# Fitting a nanobody to a glutaredoxin surface

How can a binder satisfy a surface that mixes tyrosine rings, prolines, acidic side chains and exposed backbone? This site on a glutaredoxin from Eubacteriales, built largely from loops, poses that problem.

Target sequence: MEIILFEYPGCPYCRQAERIIKQLKEEHPEYQNIEITVIDEVEHPEIADQYQYYYTPCFFKDRTKLYEADPSWSEGEVKEKLNRMFQELAK

Starting nanobody: QVQLVESGGGLVQTGGSLRLSCAASGRTFDIQSMGWFRQAPGKEREFVSSILLSSGITFYANSVKGRFTISRDNAKNTVYLQMNSLKAEDTAVYYCAASWGFLSPKHAKGPGPYWGQGTQVTVSS

Predicted structure:
Amino acid sequence: MEIILFEYPGCPYCRQAERIIKQLKEEHPEYQNIEITVIDEVEHPEIADQYQYYYTPCFFKDRTKLYEADPSWSEGEVKEKLNRMFQELAK
Amino acid sequence: QVQLVESGGGLVQTGGSLRLSCAASGRTFDIQSMGWFRQAPGKEREFVSSILLSSGITFYANSVKGRFTISRDNAKNTVYLQMNSLKAEDTAVYYCAASWGFLSPKHAKGPGPYWGQGTQVTVSS
């Protein structure tokens, strides 16, 4: 299973998501096998331009957007949304 | 909310220079990048340049590379656009933009960035 994550270096919301994903994988052994391919949107605009999104972190499975960051979300809301994403992926 | 105030526009001859400024105020702690877009009459708004505020990494549209330089003063929440070797095709309203993410050409359309009111740059021959 391969999931694409778009980010850029120094992105605070990307660092937040990374911390939360580490927590979720520790709490849920069934998430451990979910591989995420990270693409730097700054270094690879030719790849990023093929996908419909505006903000990072943004997760896709194939061409289907699973998650796109929103600065209005609390850390708890981010964790809940990422957990739902991983639950679906683990099925 | 974030407010953006541009300054430095005006009338200049071909080959001349101008320096635009954009000062951000309000809730600026979330802003990760600032930049410039421009819109000429009858044309779509287009990307000019942006800068990631924390790293200082800069980006330019091909049409302005080598002529325009973006810079920042993080203490003042301000970015500058030094525009040299100006051409008639640079005539446009220049808009400052600020974003909680990376600013790229795709952000000329749709929701996302905070926008300034614009400053007119007119290049005459």

All structures and binding outcomes here are computed predictions, not measurements. Numbering runs sequentially along each chain, without an antibody scheme. Each round mutates the parent, meaning the best binder so far.

## 1. F102M and P111A

In CDR3, F102 rests against target Y8, E41 and V42, while P111 grazes target Y55. Do F102M and P111A make the binder stickier?

Result: No, it is predicted to be far less sticky. No reliable binding arrangement emerges. Losing either the aromatic ring or proline's stiffness could be responsible.

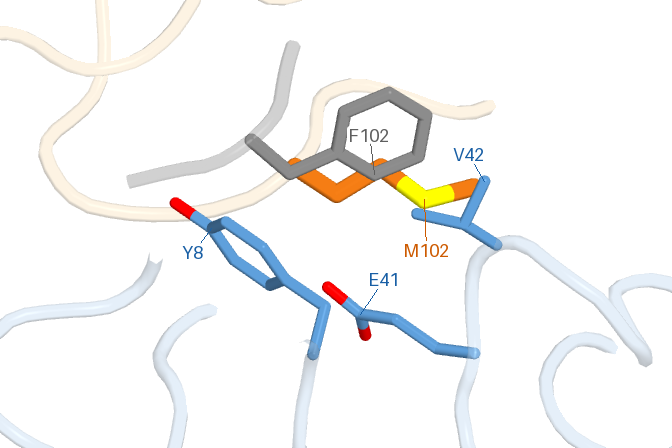
F102M beside target Y8, E41 and V42, with the old side chain gray, the new one orange and target residues blue. Here and below, any dashes link polar atoms that lie close in one sampled model; the discussion ignores those that don't recur across predictions.

## 2. G101R and K106N

In CDR3, G101 brushes target Y8 and Y55. K106 hydrogen-bonds to the target's Y53 backbone and lies against its Y54. Do G101R and K106N tend to improve or spoil binding?

Result: They are predicted to spoil it badly. The binder cannot be placed with confidence. Arginine may crowd the loop, and asparagine may lack lysine's reach.

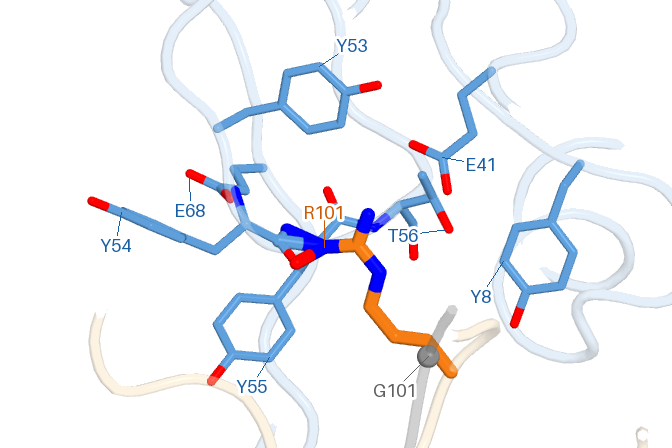
G101R among target residues including Y8, Y54 and Y55.

## 3. D30N and F102R

D30 in CDR1 skims target Y13, and F102 meets target Y8, E41 and V42. Would D30N and F102R leave the nanobody binding any differently?

Result: Yes, more strongly in the model, and this becomes the parent. N30 still only skims Y13. R102 lies against Y8 and forms a salt bridge with E41. Pairing that negative charge plausibly helps, although neither mutation is tested alone.

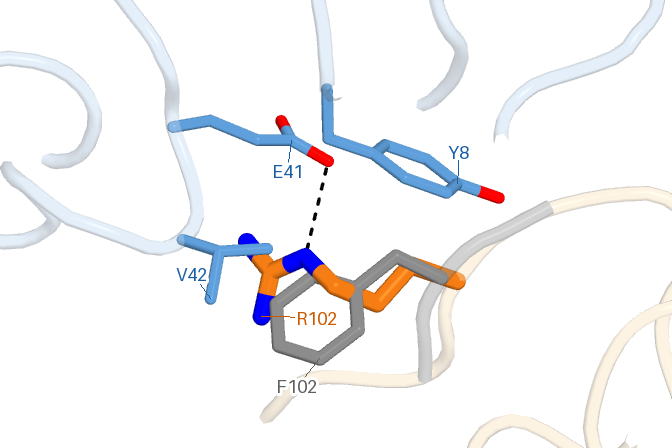
F102R with target Y8, E41 and V42.

## 4. S54A and P105E

Neither S54 in CDR2 nor P105 in CDR3 touches the target consistently. What's the verdict on S54A with P105E?

Result: Neutral. Predicted binding is about unchanged, so the parent stays. Binder R102 gains contact with target V42, but neither new residue engages the surface, which may explain the indifference.

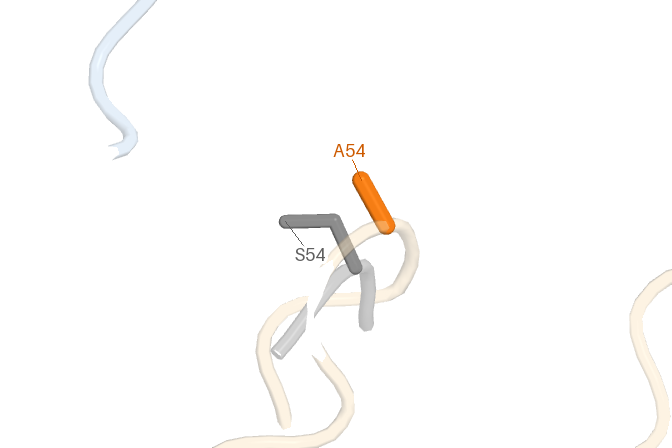
S54A, with no target residue near enough to draw.

## 5. W100Y and R102I

W100 in CDR3 nestles among target Y13, Y55, A69, D70 and P71. R102 touches target Y8 and pairs with E41. With W100Y and R102I, is binding tightened or loosened?

Result: Loosened, by the look of the model. Y100 retains only P71, while I102 touches Y8 and E41 without a salt bridge. Both the smaller ring and the lost charge probably cost something.

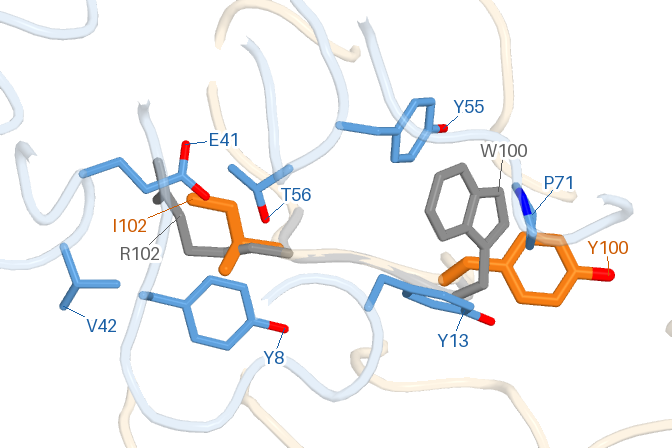
W100Y and R102I with target residues including Y8, Y13, E41 and P71.

## 6. S54A, R102Y and S104T

The parent's R102 pairs with target E41, while its S54 and CDR3 residue S104 make no lasting contact. Is the S54A, R102Y, S104T variant predicted to be an improvement?

Result: No, a large predicted step backward. Removing the salt bridge may contribute, but there is no trustworthy complex to explain the drop.

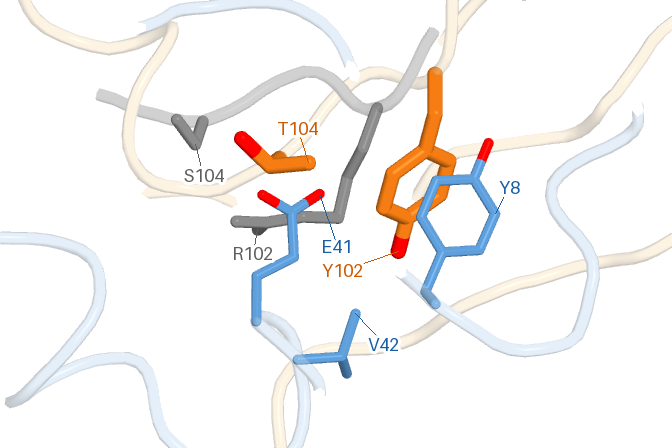
R102Y and S104T with target Y8, E41 and V42.

## 7. L53W, S54A and R102Y

L53 and S54 in CDR2 lack steady partners, while R102 engages target Y8 and E41. Do L53W, S54A and R102Y make the binder stickier?

Result: No, less sticky by prediction. Y102 covers target Y8, E41 and V42, while binder W53 and A54 remain unengaged. Apparently nothing in this combination compensates for the lost charge pair.

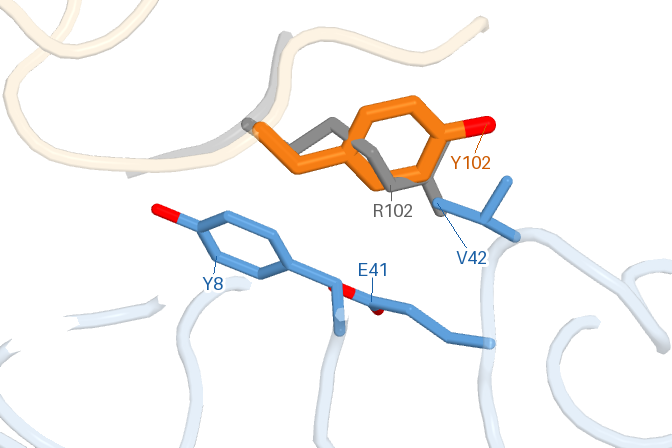
R102Y beside target Y8, E41 and V42.

## 8. F59K, R102Y and P105E

F59 in CDR2 leans on target V42, R102 engages target Y8 and E41, and P105 has no steady partner. Would F59K, R102Y and P105E change how well the nanobody binds?

Result: Yes, it is predicted to bind more strongly, and all three carry forward. Y102 covers Y8, E41 and V42, K59 grazes target P45, and E105 stays unengaged. Tyrosine makes the same contacts in round 7, so the accompanying mutations probably matter, though the contacts do not show how.

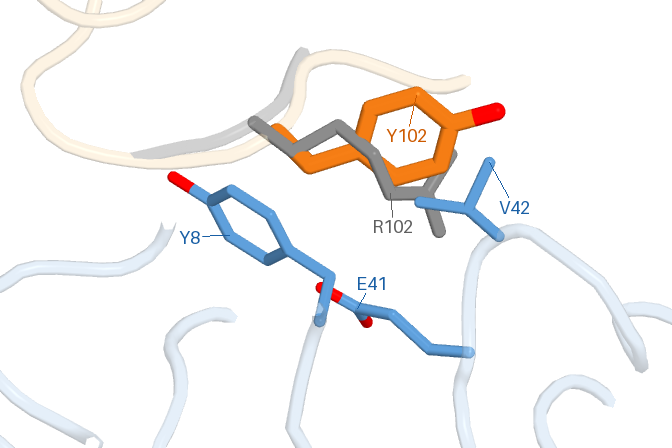
R102Y with target Y8, E41 and V42.

## 9. N30V, W100F and G101Y

N30 brushes target Y13 and P71, and G101 brushes target Y8 and Y55. W100 fills the patch around target Y13, Y55 and P71. What's the verdict on N30V, W100F and G101Y?

Result: Very unfavourable, with much weaker predicted binding. No dependable complex forms in the model. Phenylalanine may underfill tryptophan's space, and tyrosine may not fit where glycine sits.

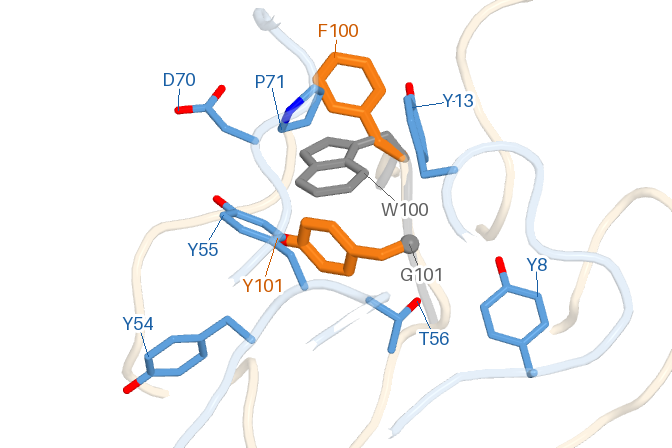
W100F and G101Y with target residues including Y8, Y13, Y55 and P71.

## 10. Q32E, Y102W and G110S

Q32 in CDR1 rests on target P12. In CDR3, Y102 covers target Y8, E41 and V42, and G110 skims target Y54. With Q32E, Y102W and G110S, is binding tightened or loosened?

Result: Greatly loosened, the model suggests. E32 only grazes the target, and W102 keeps just V42. S110 settles against Y54, but binder P111 loses its contact with that ring and its backbone hydrogen bond to target Y55. The added bulk may displace CDR3.

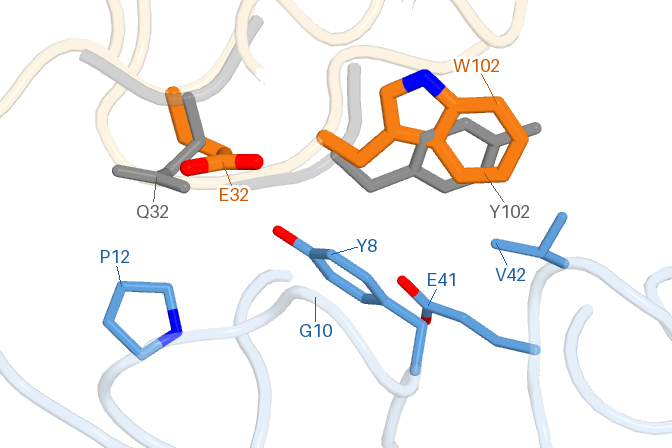
Y102W and Q32E with target Y8, G10, P12, E41 and V42.

## 11. N30R and Y102E

N30 lightly contacts target Y13 and P71, and Y102 sits against target Y8, E41 and V42. Is the N30R, Y102E variant an improvement on the parent?

Result: No, it is predicted to be a long step backward. Its placement is uncertain. Repulsion between E102 and target E41 is plausible, though R30 may also contribute.

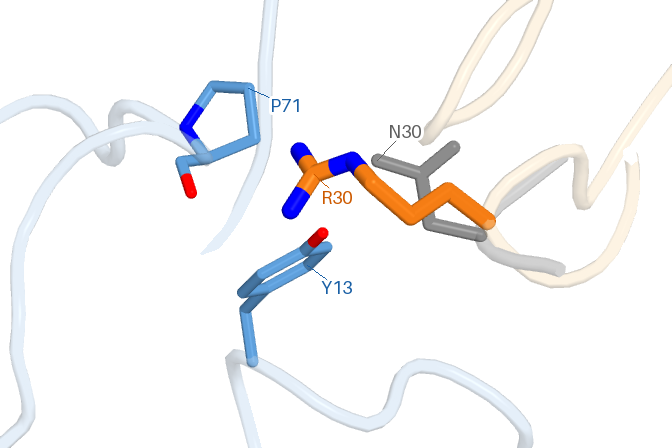
N30R, laid onto the parent's pose, with target Y13 and P71.

## 12. N30D, Q32E and Y102W

N30 skims target Y13 and P71, Q32 meets target P12, and Y102 covers target Y8, E41 and V42. Do N30D, Q32E and Y102W make the binder stickier?

Result: No, far less sticky in the model. D30 loses touch, E32 shifts to Y8, and W102 keeps E41 and V42 but loses Y8. Binder K106 gains hydrogen bonds to the target backbone at A48 and Y51, apparently too little compensation. Round 10 shares Q32E and Y102W, casting suspicion on that pair without separating them.

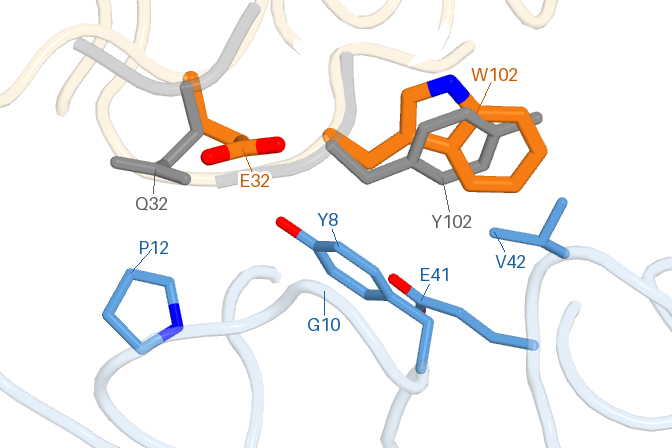
Y102W and Q32E beside target Y8, G10, P12, E41 and V42.

## 13. S54A, Y102R and S104T

Y102 lies on target Y8, E41 and V42, while S54 and S104 have no regular partners. Do S54A, Y102R and S104T tend to improve or spoil binding?

Result: They are predicted to improve it, giving a new parent. R102 contacts Y8 and V42 and restores the E41 salt bridge. Binder N30 gains a hydrogen bond to target Y13, I57 meets target P9, and K106 bonds to the target's Y51 backbone. A54 and T104 stay unengaged, so arginine is a likely contributor, though they may shape the loops.

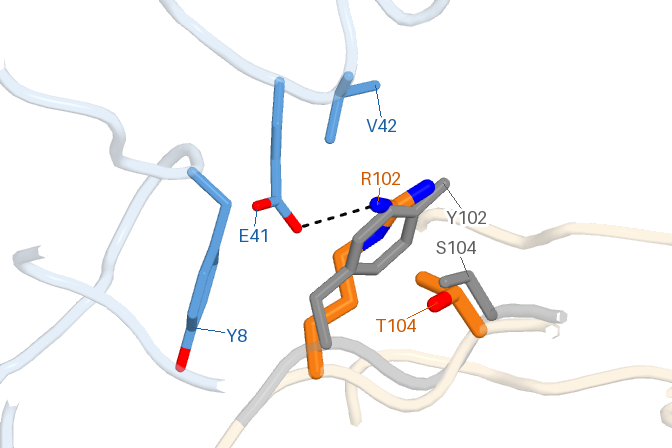
Y102R and S104T with target Y8, E41 and V42.

## 14. A54S, S55G and R102F

A54 and S55 in CDR2 make no sustained contact, while R102 touches target Y8 and V42 and pairs with E41. Would A54S, S55G and R102F leave the nanobody binding any differently?

Result: Yes, far more weakly by prediction. F102 keeps Y8 and V42 but cannot form the salt bridge. Binder N30 loses its bond to target Y13, and I57 leaves target P9. Lost charge and a more flexible CDR2 could both contribute.

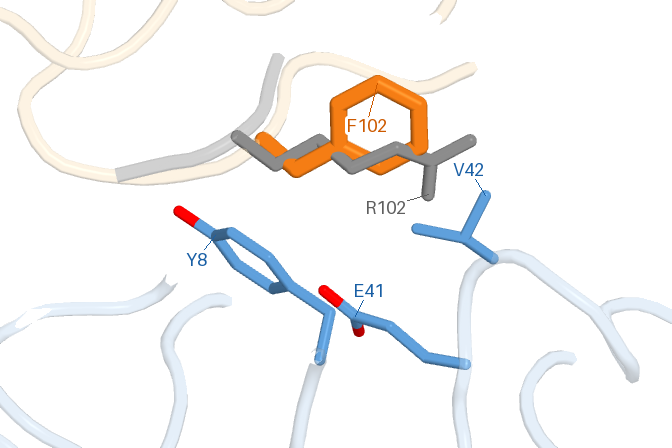
R102F with target Y8, E41 and V42.

## 15. K106F, P111V and P113L

In CDR3, K106 hydrogen-bonds to the target backbone at A48, Y51 and Y53. Both K106 and P111 touch target Y54, and P111 makes a backbone hydrogen bond to target Y55, which P113 grazes. What's the verdict on K106F, P111V and P113L?

Result: Strongly unfavourable, with far weaker computed binding. No convincing placement emerges. Phenylalanine cannot supply lysine's side-chain hydrogen bonds, and replacing the prolines may slacken the loop.

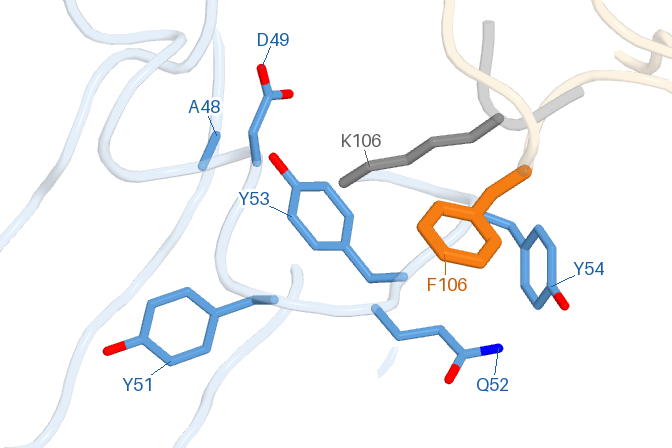
K106F with target residues including A48, Y51, Y53 and Y54.

## 16. I57V, W100Y and P113R

I57 in CDR2 rests on target P9, W100 occupies the patch around target Y13, Y55 and P71, and P113 brushes Y55. With I57V, W100Y and P113R, is binding tightened or loosened?

Result: Sharply loosened, by prediction. The modelled complex is unreliable. Smaller side chains at 57 and 100 may leave gaps, and arginine may disturb CDR3.

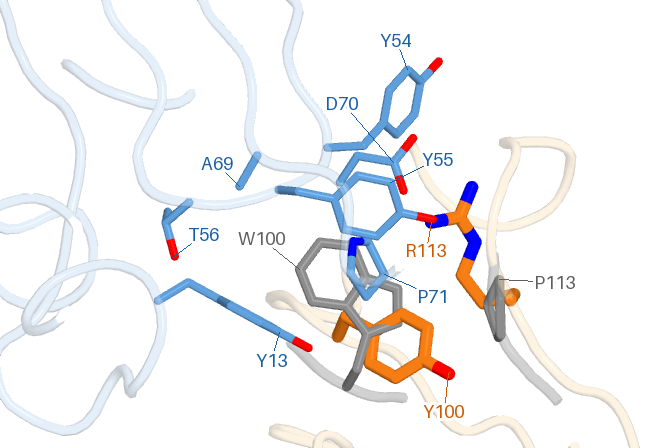
W100Y and P113R with target residues including Y13, Y55 and P71.

## What this target wants

The best design comes from round 13 and is predicted to bind far better than the start, with a confidently modelled interface. It carries D30N, S54A, F59K, F102R, S104T and P105E.

Final nanobody: QVQLVESGGGLVQTGGSLRLSCAASGRTFNIQSMGWFRQAPGKEREFVSSILLASGITKYANSVKGRFTISRDNAKNTVYLQMNSLKAEDTAVYYCAASWGRLTEKHAKGPGPYWGQGTQVTVSS

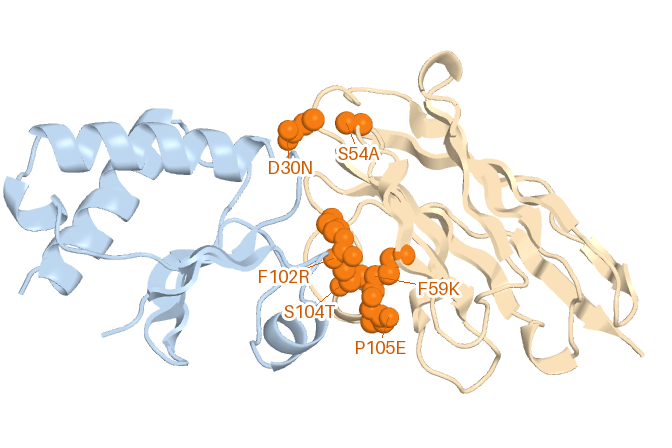
The final complex, with the target pale blue, the binder pale orange and side chains that differ from the start as orange spheres.

The predictions favor an interface carried by CDR3. A broad tryptophan ring at 100 spans target Y13, Y55, A69, D70 and P71. Arginine at 102 combines nonpolar contact with a salt bridge to target E41, although tyrosine serves in one background. Lysine at 106 donates hydrogen bonds to exposed backbone, while H107 and P111 hold target Y54 and Y55.

Around this core, they favor neutral amides at binder positions 30 and 32, facing target Y13 and P12, and aliphatic side chains at 52 and 57, against target Y8 and P9.

They disfavor variants that shrink W100, enlarge G101, replace K106 or P111, put glutamate at 32, or put glutamate or tryptophan at 102. Because every round combines mutations, these preferences for individual positions remain inferences.